# Mutational analysis of an antibody Fv against a rickettsial dehydratase

The surface covered by the antibody comprised a proline-rich loop near the target's N-terminus, a neighbouring stretch of helix and loop, and several strands with exposed polar side chains. It belonged to the putative pterin-4-alpha-carbinolamine dehydratase of *Rickettsia canadensis*. All structures and outcomes described here came from computational prediction, and none was measured in an experiment.

Target sequence: MTVLSEKKCIPCEGGVPPLEKKEIDKLLAELQNEWQVNELGHLYKKYKFPNFVKALDFANKIAAIAEQEVHHPNLNISWGVCNVEIWTHKINGLTENDFILAAKIESKI

Starting Fv: VH: EVQLVQSGAEVKKPGESLKISCKGSGYTYTAQFFGWVRQMPGKGLEWMGYIIIHYEIIRYSEKFKVQVTISADKSISTAYLQWSSLKASDTAMYYCARAITLESSSLVLEVWGQGTLVTVSS VL: DIVMTQTPLSLSVTPGQPASISCRSSQSVLNNNGNTVLHWYLQKPGQSPQLLIYEVSNRASGVPDRFSGSGSGTDFTLKISRVEAEDVGVYYCMQSLGGLMTFGQGTKVEIK

Co-folded model of the target and the binder:
């Protein structure tokens, strides 16, 4: 069994169907760490930090991962907070890539 | 490319049940996200709720959450809007619409069905 | 419970003249990503609504450049620089903050 954080994101050029509830539940269980699917069907987590600089430093680490995987989250940064929202725009939903990105973020904290 | 086709017009009496449908076509590996909008005769648009079929997420407008049931059948790409007991005040045009989330996380109703006219009268 | 208030509710315009529609939200419609989730729809006579402007000022595909949107905070405006016969219909603003949508009352635009 391959750990999510060790997988590679695969370009979503119309060959990857959206995940379904059963698959999402399984991947959430593997991912853990308070990740959830929000009301819009997007993978989401709020990270907290002692101050703004620490939140910004974290966002820069995410940026490096996202560039390497060629799969990018939405980030919202405020004092002591970094909100991370991940979904696959082309399919208006979730793919395994979204969970791979989340797992890589968790592994490199 | 995506099209939404709604079930035909309905004429009902108060107290009867009703289930209307919205079938999506032209999807290519995309999540099926359907919204419902009511338009009473001579009135404006009112959002009723949405369903994200693949994730079993249903969300209602506070006004409508006890008045209607939103459901779907994923195998035929069809969303439903359902009343257990119709009232004369339910007389309206009902639209379904495909919702998408923009990169900004902003939700819009991109593609609309032709509407289903429901008339409830004695 | 975000209330969207449009003014005017009805507008009669000579062809070729400008039109302006106001929309006010009861509270901020800025989402957690810093985007203002305010959109405009047009419902032409006998037709389903169609997306016209998204996120304040972005025209949807196929929408002519005579349509423009602006605003910030709680006050928004849709402008038609030169009204044409095909622009007749009811215009709605809509907010979608947090996935909870509300429409304004609509503004009926007619040719006189």
């Amino acid at each position: 069994m391959t750990v999510l954080s060790e997988k590679k994101c695969i370009p979503c050029e119309g060959g990857v169907p959206p995940l379904e509830k059963k698959e999402i539940d399984k991947l959430l269980a593997e991912l853990q760490n308070e990740w959830q699917v929000n009301e819009l069907g997007h993978l989401y987590k709020k990270y907290k930090f002692p101050n703004f600089v620490k939140a910004l430093d974290f966002a820069n680490k995410i940026a490096a991962i996202a560039e390497q995987e060629v799969h990018h989250p939405n980030l919202n940064i405020s004092w002591g907070v970094c909100n991370v929202e991940i979904w696959t725009h082309k399919i208006n939903g979730l793919t395994e890539n979204d969970f791979i990105l989340a797992a890589k973020i968790e592994s490199k904290i | 490319e995506v099209q939404l086709v709604q079930s035909g017009a309905e004429v009902k009496k108060p107290g009867e049940s009703l289930k209307i449908s919205c079938k999506g076509s032209g999807y290519t590996y995309t999540a099926q996200f359907f919204g419902w909008v009511r338009q009473m005769p001579g009135k404006g648009l009112e959002w009723m709720g949405y369903i994200i079929i693949h994730y079993e997420i249903i969300r209602y407008s506070e006004k409508f959450k006890v008045q209607v049931t939103i459901s779907a059948d994923k195998s035929i790409s069809t969303a439903y809007l359902q009343w257990s007991s119709l009232k004369a005040s339910d007389t309206a045009m009902y639209y379904c619409a495909r919702a998408i989330t923009l990169e900004s996380s902003s939700l819009v109703l991109e593609v609309w069905g032709q509407g289903t006219l429901v008339t409830v009268s004695s | 419970d975000i209330v969207m208030t449009q003014t005017p509710l009805s507008l009669s315009v000579t062809p070729g003249q400008p039109a302006s529609i106001s929309c006010r939200s009861s509270q901020s419609v800025l989402n957690n990503n810093g985007n203002t989730v305010l959109h405009w729809y047009l419902q032409k006579p006998g037709q389903s609504p169609q997306l016209l402007i998204y996120e304040v000022s972005n025209r949807a595909s196929g929408v002519p450049d005579r349509f423009s949107g602006s605003g910030s905070g709680t006050d928004f405006t849709l402008k038609i620089s030169r009204v044409e016969a095909e622009d007749v219909g009811v215009y709605y603003c809509m907010q979608s903050l947090g996935g909870l949508m509300t429409f304004g009352q609509g503004t009926k635009v007619e040719i006189k």

Residues were numbered sequentially along each chain, without an antibody numbering scheme. The prefixes H: and L: mark the binder's heavy and light chains, and unprefixed residues belong to the target. In the starting model, CDR-H1 lay against V16, P17, P18 and I91, while CDR-H2 reached K21, I24, E39 and L94. CDR-H3 ran from N92 past W87 to N74 and E85, which CDR-L1 also contacted. Each mutant was made from the running best and compared with it.

## 1. H:E103P

H:E103P was predicted to strengthen binding slightly and became the running best. Like the glutamate, this CDR-H3 proline rested against H89 and formed a backbone hydrogen bond to N74. The unchanged contacts did not explain the gain, although proline may have stiffened the loop in a suitable shape.

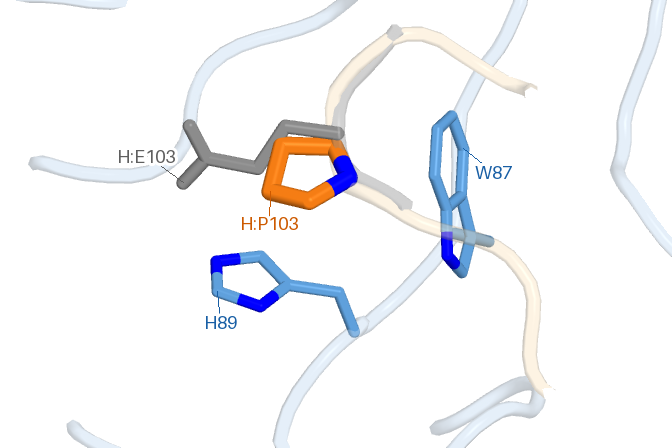
H:E103P beside W87 and H89, with the old side chain in gray, the new one in orange and target residues in blue. The close-ups each come from a single predicted structure, whose polar contacts are dashed; a bond that most other predictions lack is treated as absent in the text.

## 2. H:F33Q, H:Y55H and H:L102V

With H:F33Q, H:Y55H and H:L102V, predicted affinity fell sharply, and the mutant was discarded. H:F33 and H:L102 had only grazed the target, whereas H:Y55 in CDR-H2 had nestled against I24, G41, G93 and L94 and hydrogen-bonded to the L94 backbone. Losing that tyrosine was a plausible cause, but the mutations were not separated and the mutant could not be placed reliably.

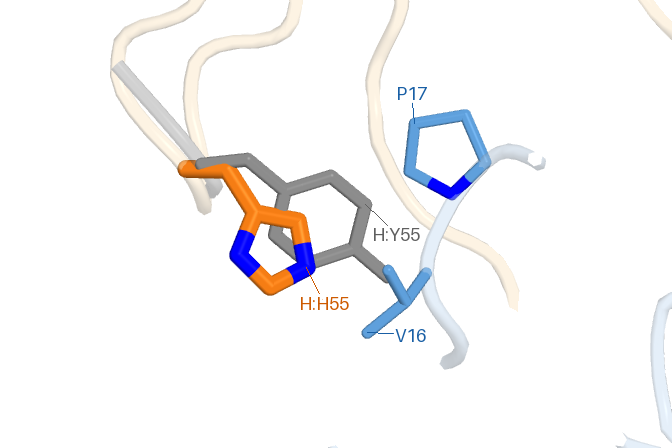
H:Y55H near V16 and P17, with the previous binder superimposed on the new pose.

## 3. H:T101W

H:T101W was predicted to weaken binding greatly and was not kept. The CDR-H3 threonine had fitted against H42 and W87 while its backbone hydrogen-bonded to N92. No dependable arrangement emerged with tryptophan, which suggested that its indole ring was too large for this space.

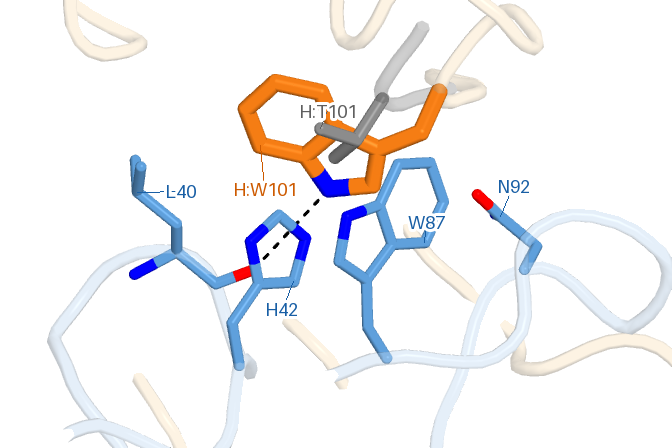
H:T101W among L40, H42, W87 and N92.

## 4. H:Y29N, L:N32R and L:N33Y

Combining H:Y29N, L:N32R and L:N33Y raised predicted affinity, and all three were carried forward. In CDR-H1, H:N29 stayed against V16 and P17 and exchanged the G15 contact for a hydrogen bond to the G14 backbone. In CDR-L1, L:R32 retained the N76 contacts and added a hydrogen bond to Y44.

L:Y33 preserved the N74 contact and the hydrogen bond to E85 while spreading over L75, N76 and E85. A broad ring with a polar tip seemed well suited to these strands, though this mutant could not apportion the credit.

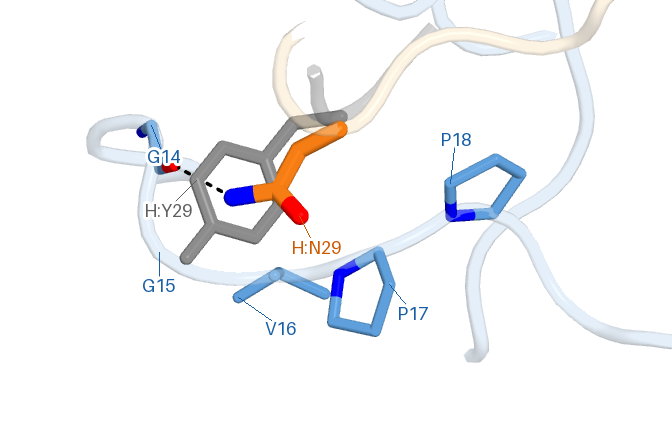
H:Y29N alongside the target segment from G14 to P18.

## 5. H:F33S, H:Y55I and L:Y33K

Predicted affinity dropped steeply with H:F33S, H:Y55I and L:Y33K, so the running best stood. Besides the peripheral H:F33, the mutant gave up the tyrosine near I24 and L94 and the one across N74 and E85. Either ring might have mattered, but the placement was too uncertain to show what the replacements did.

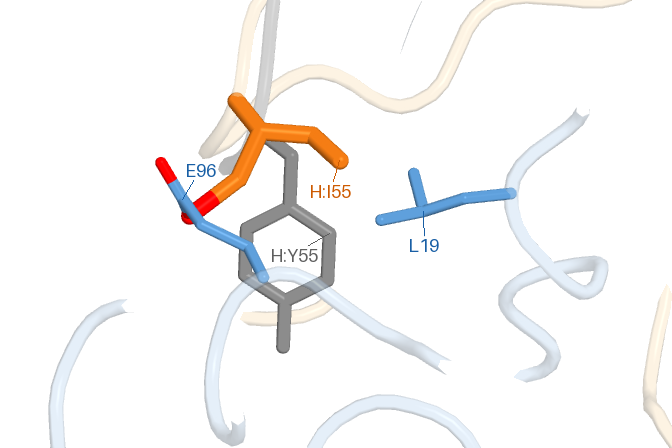
H:Y55I near L19 and E96, with the previous binder overlaid on the new pose.

## 6. H:N29Y and H:H54N

H:N29Y with H:H54N was predicted to strengthen binding slightly, giving a new running best. The restored tyrosine again lay along G15, V16 and P17, without the bond to G14. In CDR-H2, H:N54 kept the main-chain hydrogen bond with K21 and traded contact with P18 for a hydrogen bond to E20, a natural partner for an amide. Either mutation could have supplied the gain.

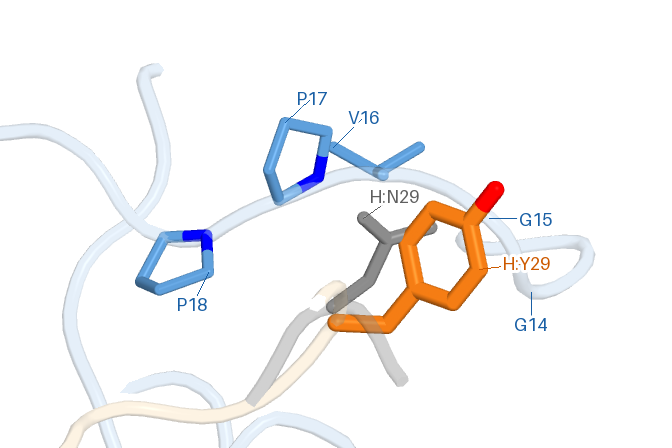
H:N29Y beside G14, G15, V16, P17 and P18.

## 7. H:T30D

H:T30D left predicted affinity essentially unchanged and was not adopted. The CDR-H1 threonine had leaned on I91, whereas aspartate only brushed P18, I91 and N92. H:N54 also lost its bond to E20, but H:Y29 reached P18 and H:S105 hydrogen-bonded to N74, so the losses and gains may have cancelled.

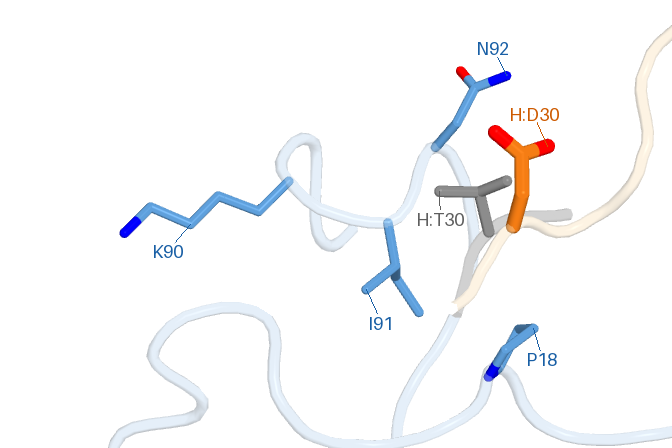
H:T30D with P18, K90, I91 and N92.

## 8. H:A31S

H:A31S made no appreciable difference to predicted binding, and alanine was retained. Serine preserved the main-chain bond from CDR-H1 to I91 and added hydrogen bonds to N92, but lost contact with P18. Nearby, H:T30 switched from packing to hydrogen bonding with I91, and H:Y55 left G93. The new polar contacts perhaps only repaid the lost packing and the cost of shedding water.

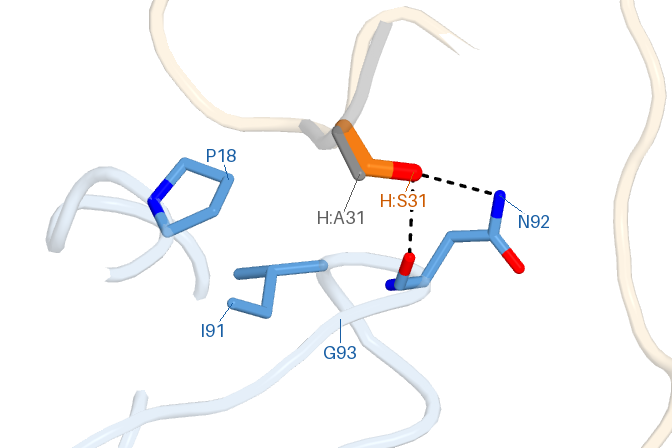
H:A31S next to P18, I91, N92 and G93.

## 9. H:T101V

Predicted affinity fell with H:T101V, which was rejected. Valine maintained the H42 contact and the backbone bond to N92, but lay against L40 instead of W87. Because the two side chains are nearly the same size, the result suggested that threonine's hydroxyl, or the seating against W87 that it allowed, mattered as well as compactness.

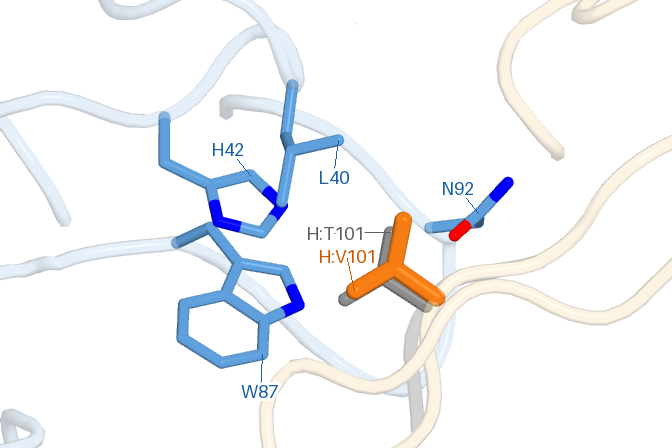
H:T101V surrounded by L40, H42, W87 and N92.

## 10. H:P103E and L:Y33N

The reversions H:P103E and L:Y33N were together predicted to weaken binding greatly and were dropped. H:E103 made the same contacts as proline, but L:N33 touched only N74, losing L75, N76 and E85. L:R32 stopped resting on N76, and its new salt bridges to E39 and E85 did not compensate. Since the proline had earlier brought only a slight gain, the tyrosine probably accounted for more of the loss.

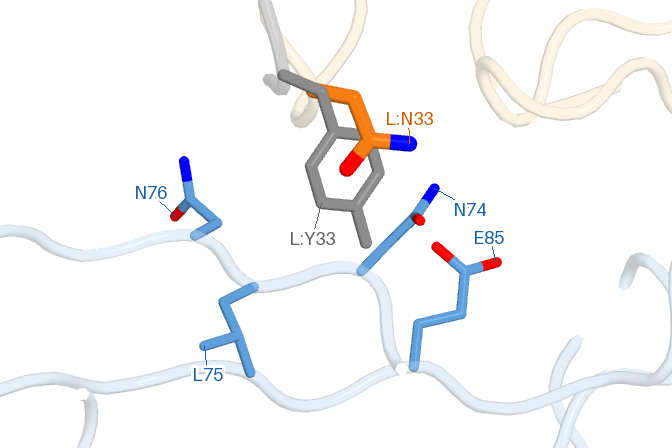
L:Y33N facing N74, L75, N76 and E85.

## 11. L:R32L

A slight rise in predicted affinity followed L:R32L, which joined the running best. Leucine kept both the backbone hydrogen bond and the packing with N76, and also reached N83. A shorter, uncharged side chain may have settled against these strand asparagines more readily than the flexible arginine.

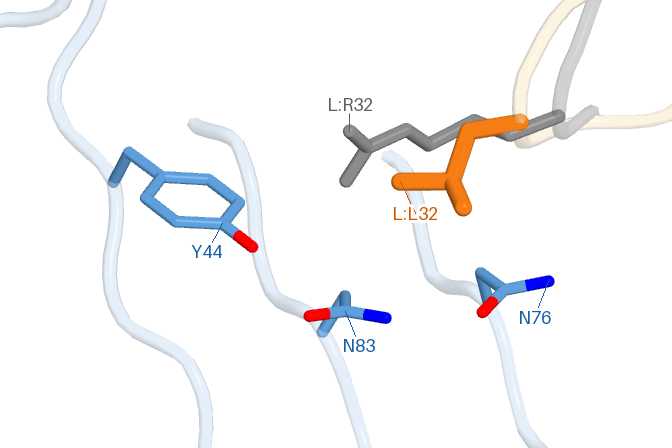
L:R32L with Y44, N76 and N83.

## 12. H:Y55L, H:R59Y and H:S104H

H:Y55L, H:R59Y and H:S104H caused a large fall in predicted affinity and were set aside. They removed the tyrosine bonded to L94 and the CDR-H2 arginine that formed a salt bridge with E39, and enlarged a CDR-H3 serine that had only skimmed N74. With no trustworthy model of the complex, their separate effects remained unresolved.

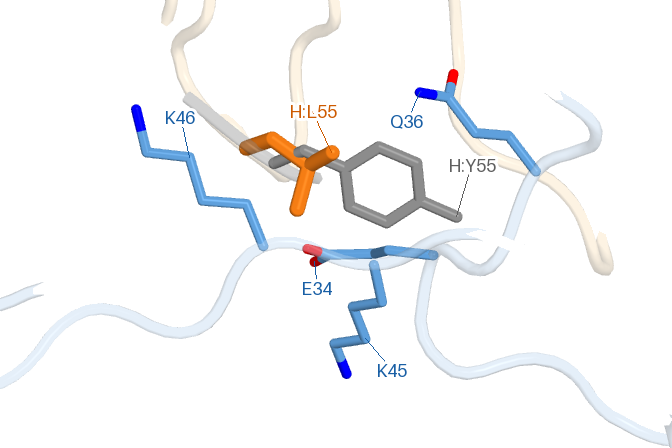
H:Y55L near E34, Q36, K45 and K46, with the previous binder superimposed on the new pose.

## 13. H:I57H

H:I57H was predicted to leave binding about the same and was not carried forward. The isoleucine had hovered near V37, N38, E39 and G41, while histidine engaged E39 through packing and hydrogen bonds. Shifts elsewhere may have offset this, as H:I52 lost L40 and H:Y29 moved from V16 and P17 towards G14.

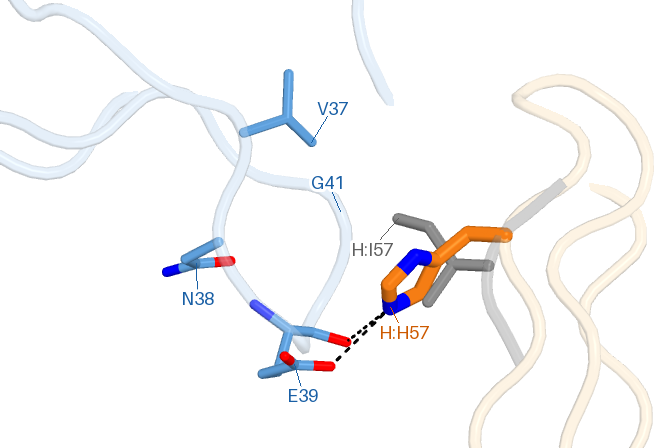
H:I57H beside V37, N38, E39 and G41.

## 14. L:L32E

With L:L32E, predicted affinity fell slightly, so leucine stayed. Glutamate held the N76 contacts and replaced the packing against N83 with a hydrogen bond. That bond may not have paid for partly burying a negative charge on strands that already carried E85.

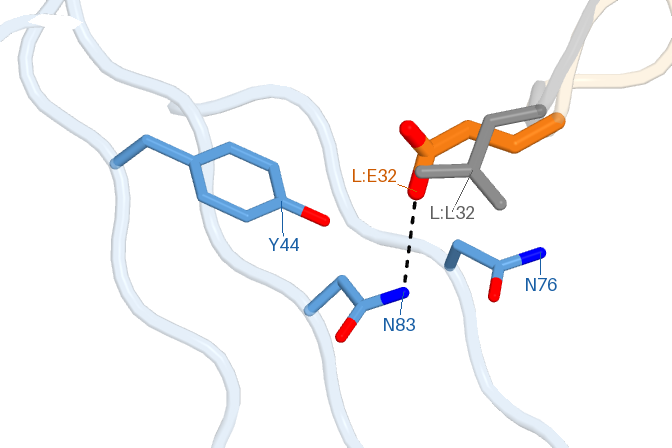
L:L32E alongside Y44, N76 and N83.

## 15. H:L102G and L:L32F

H:L102G with L:L32F was predicted to weaken binding severely, and neither was kept. H:L102 had made only marginal contact with W87, while L:L32 had sat against N76 and N83. The mutant's position on the target was uncertain. Glycine might have loosened CDR-H3, or phenylalanine might have crowded the strands, but neither effect was isolated.

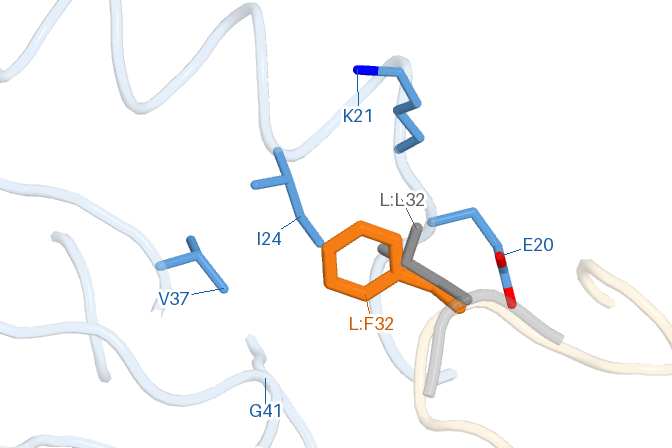
L:L32F near E20, K21, I24, V37 and G41, with the previous binder overlaid on the new pose.

## 16. H:Y55V

H:Y55V lowered predicted affinity and was rejected. Valine still touched I24 but no longer reached G41, G93 or L94, and it had no hydroxyl to offer the L94 backbone. Contacts of H:I52 with L40, H:N54 with E20 and H:I100 with N92 also disappeared, although hydrogen bonds formed to L19 and H89. This single mutation supported a role for the tyrosine that the combined mutants had only suggested.

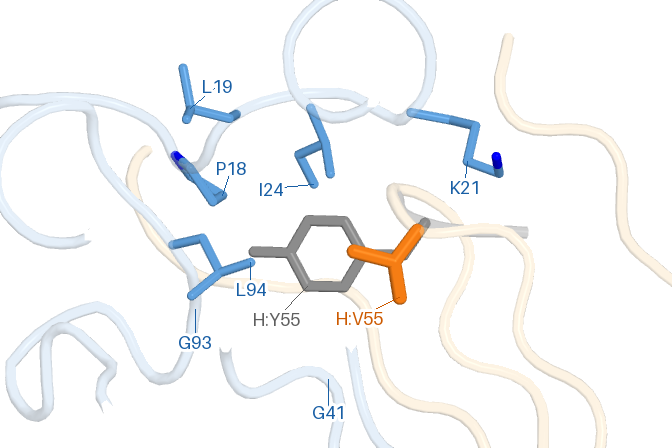
H:Y55V among P18, L19, K21, I24, G41, G93 and L94.

## 17. H:A31N and L:Y33I

Predicted affinity fell sharply with H:A31N and L:Y33I, leaving the running best unchanged. H:N31 kept the main-chain bond with I91 and gained contacts with N92. L:I33, however, touched only N74, and both the H:T101 contact with W87 and the L:L32 contact with N83 were lost. The resemblance to mutant 10 pointed to the missing tyrosine, though a penalty from the larger H:N31 could not be excluded.

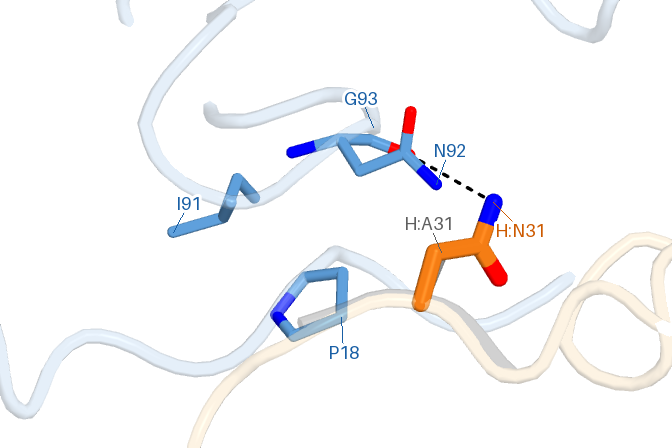
H:A31N with P18, I91, N92 and G93.

## 18. L:L32T

L:L32T had little effect on predicted affinity and was not adopted. Threonine kept only the backbone hydrogen bond to N76, and the adjacent L:Y33 no longer lay against N76 and E85. The contacts did not explain why these losses were tolerated, although the surviving hydrogen bonds may have been sufficient.

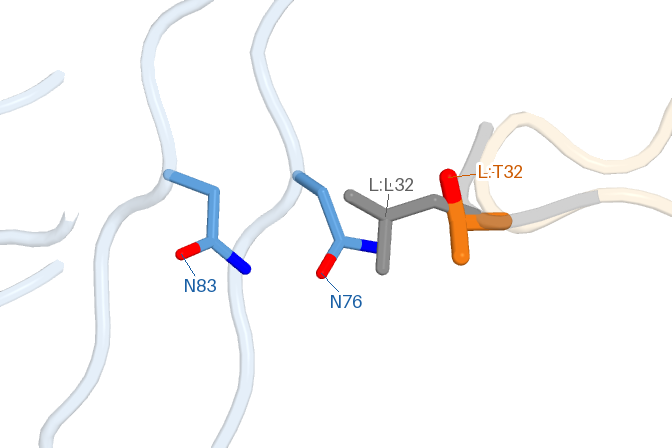
L:L32T beside N76 and N83.

## The resulting design

Mutant 11 was the best overall, carrying H:H54N, H:E103P, L:N32L and L:N33Y relative to the start. It was predicted to bind far more strongly than the starting Fv, and its interface was modelled with moderate confidence.

Final Fv: VH: EVQLVQSGAEVKKPGESLKISCKGSGYTYTAQFFGWVRQMPGKGLEWMGYIIINYEIIRYSEKFKVQVTISADKSISTAYLQWSSLKASDTAMYYCARAITLPSSSLVLEVWGQGTLVTVSS VL: DIVMTQTPLSLSVTPGQPASISCRSSQSVLNLYGNTVLHWYLQKPGQSPQLLIYEVSNRASGVPDRFSGSGSGTDFTLKISRVEAEDVGVYYCMQSLGGLMTFGQGTKVEIK

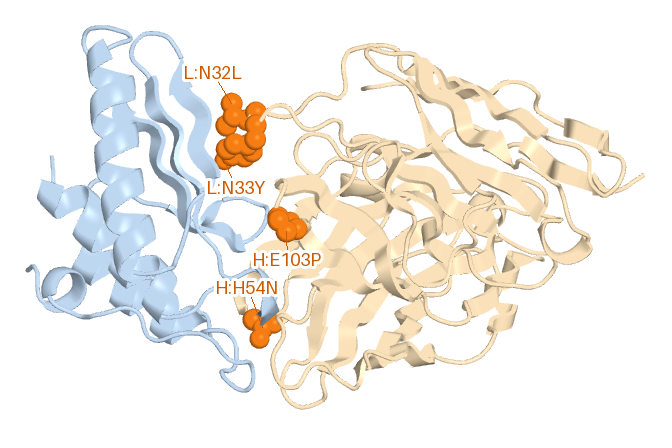
The whole final complex, with the target in pale blue, the binder in pale orange and side chains that differ from the start as orange spheres.

## What the predictions favoured on this surface

The predictions favoured two tyrosines, each combining broad packing with a hydrogen bond: H:Y55 among I24, G41, G93 and L94, and L:Y33 across N74, L75, N76 and E85. Every mutant that replaced either lost predicted affinity, although only H:Y55 was tested alone. At H:T101, beside H42 and W87, a small polar threonine was preferred to both valine and tryptophan.

Smaller predicted gains came from proline at H:103 and leucine at L:32, where threonine served about equally and charged residues slightly less well. Asparagine at H:54 suited the E20 and K21 region, but its contribution was never separated from the return of H:Y29. The substitutions H:T30D, H:A31S and H:I57H were tolerated without benefit, even when they added hydrogen bonds.

The models therefore argued against replacing either tyrosine with a smaller or non-aromatic residue, adding bulk or removing the hydroxyl at H:101, and pairing glycine at H:102 with phenylalanine at L:32. They favoured a binder that kept both rings seated, held threonine and proline in CDR-H3, and presented a modest, uncharged side chain to N76 and N83.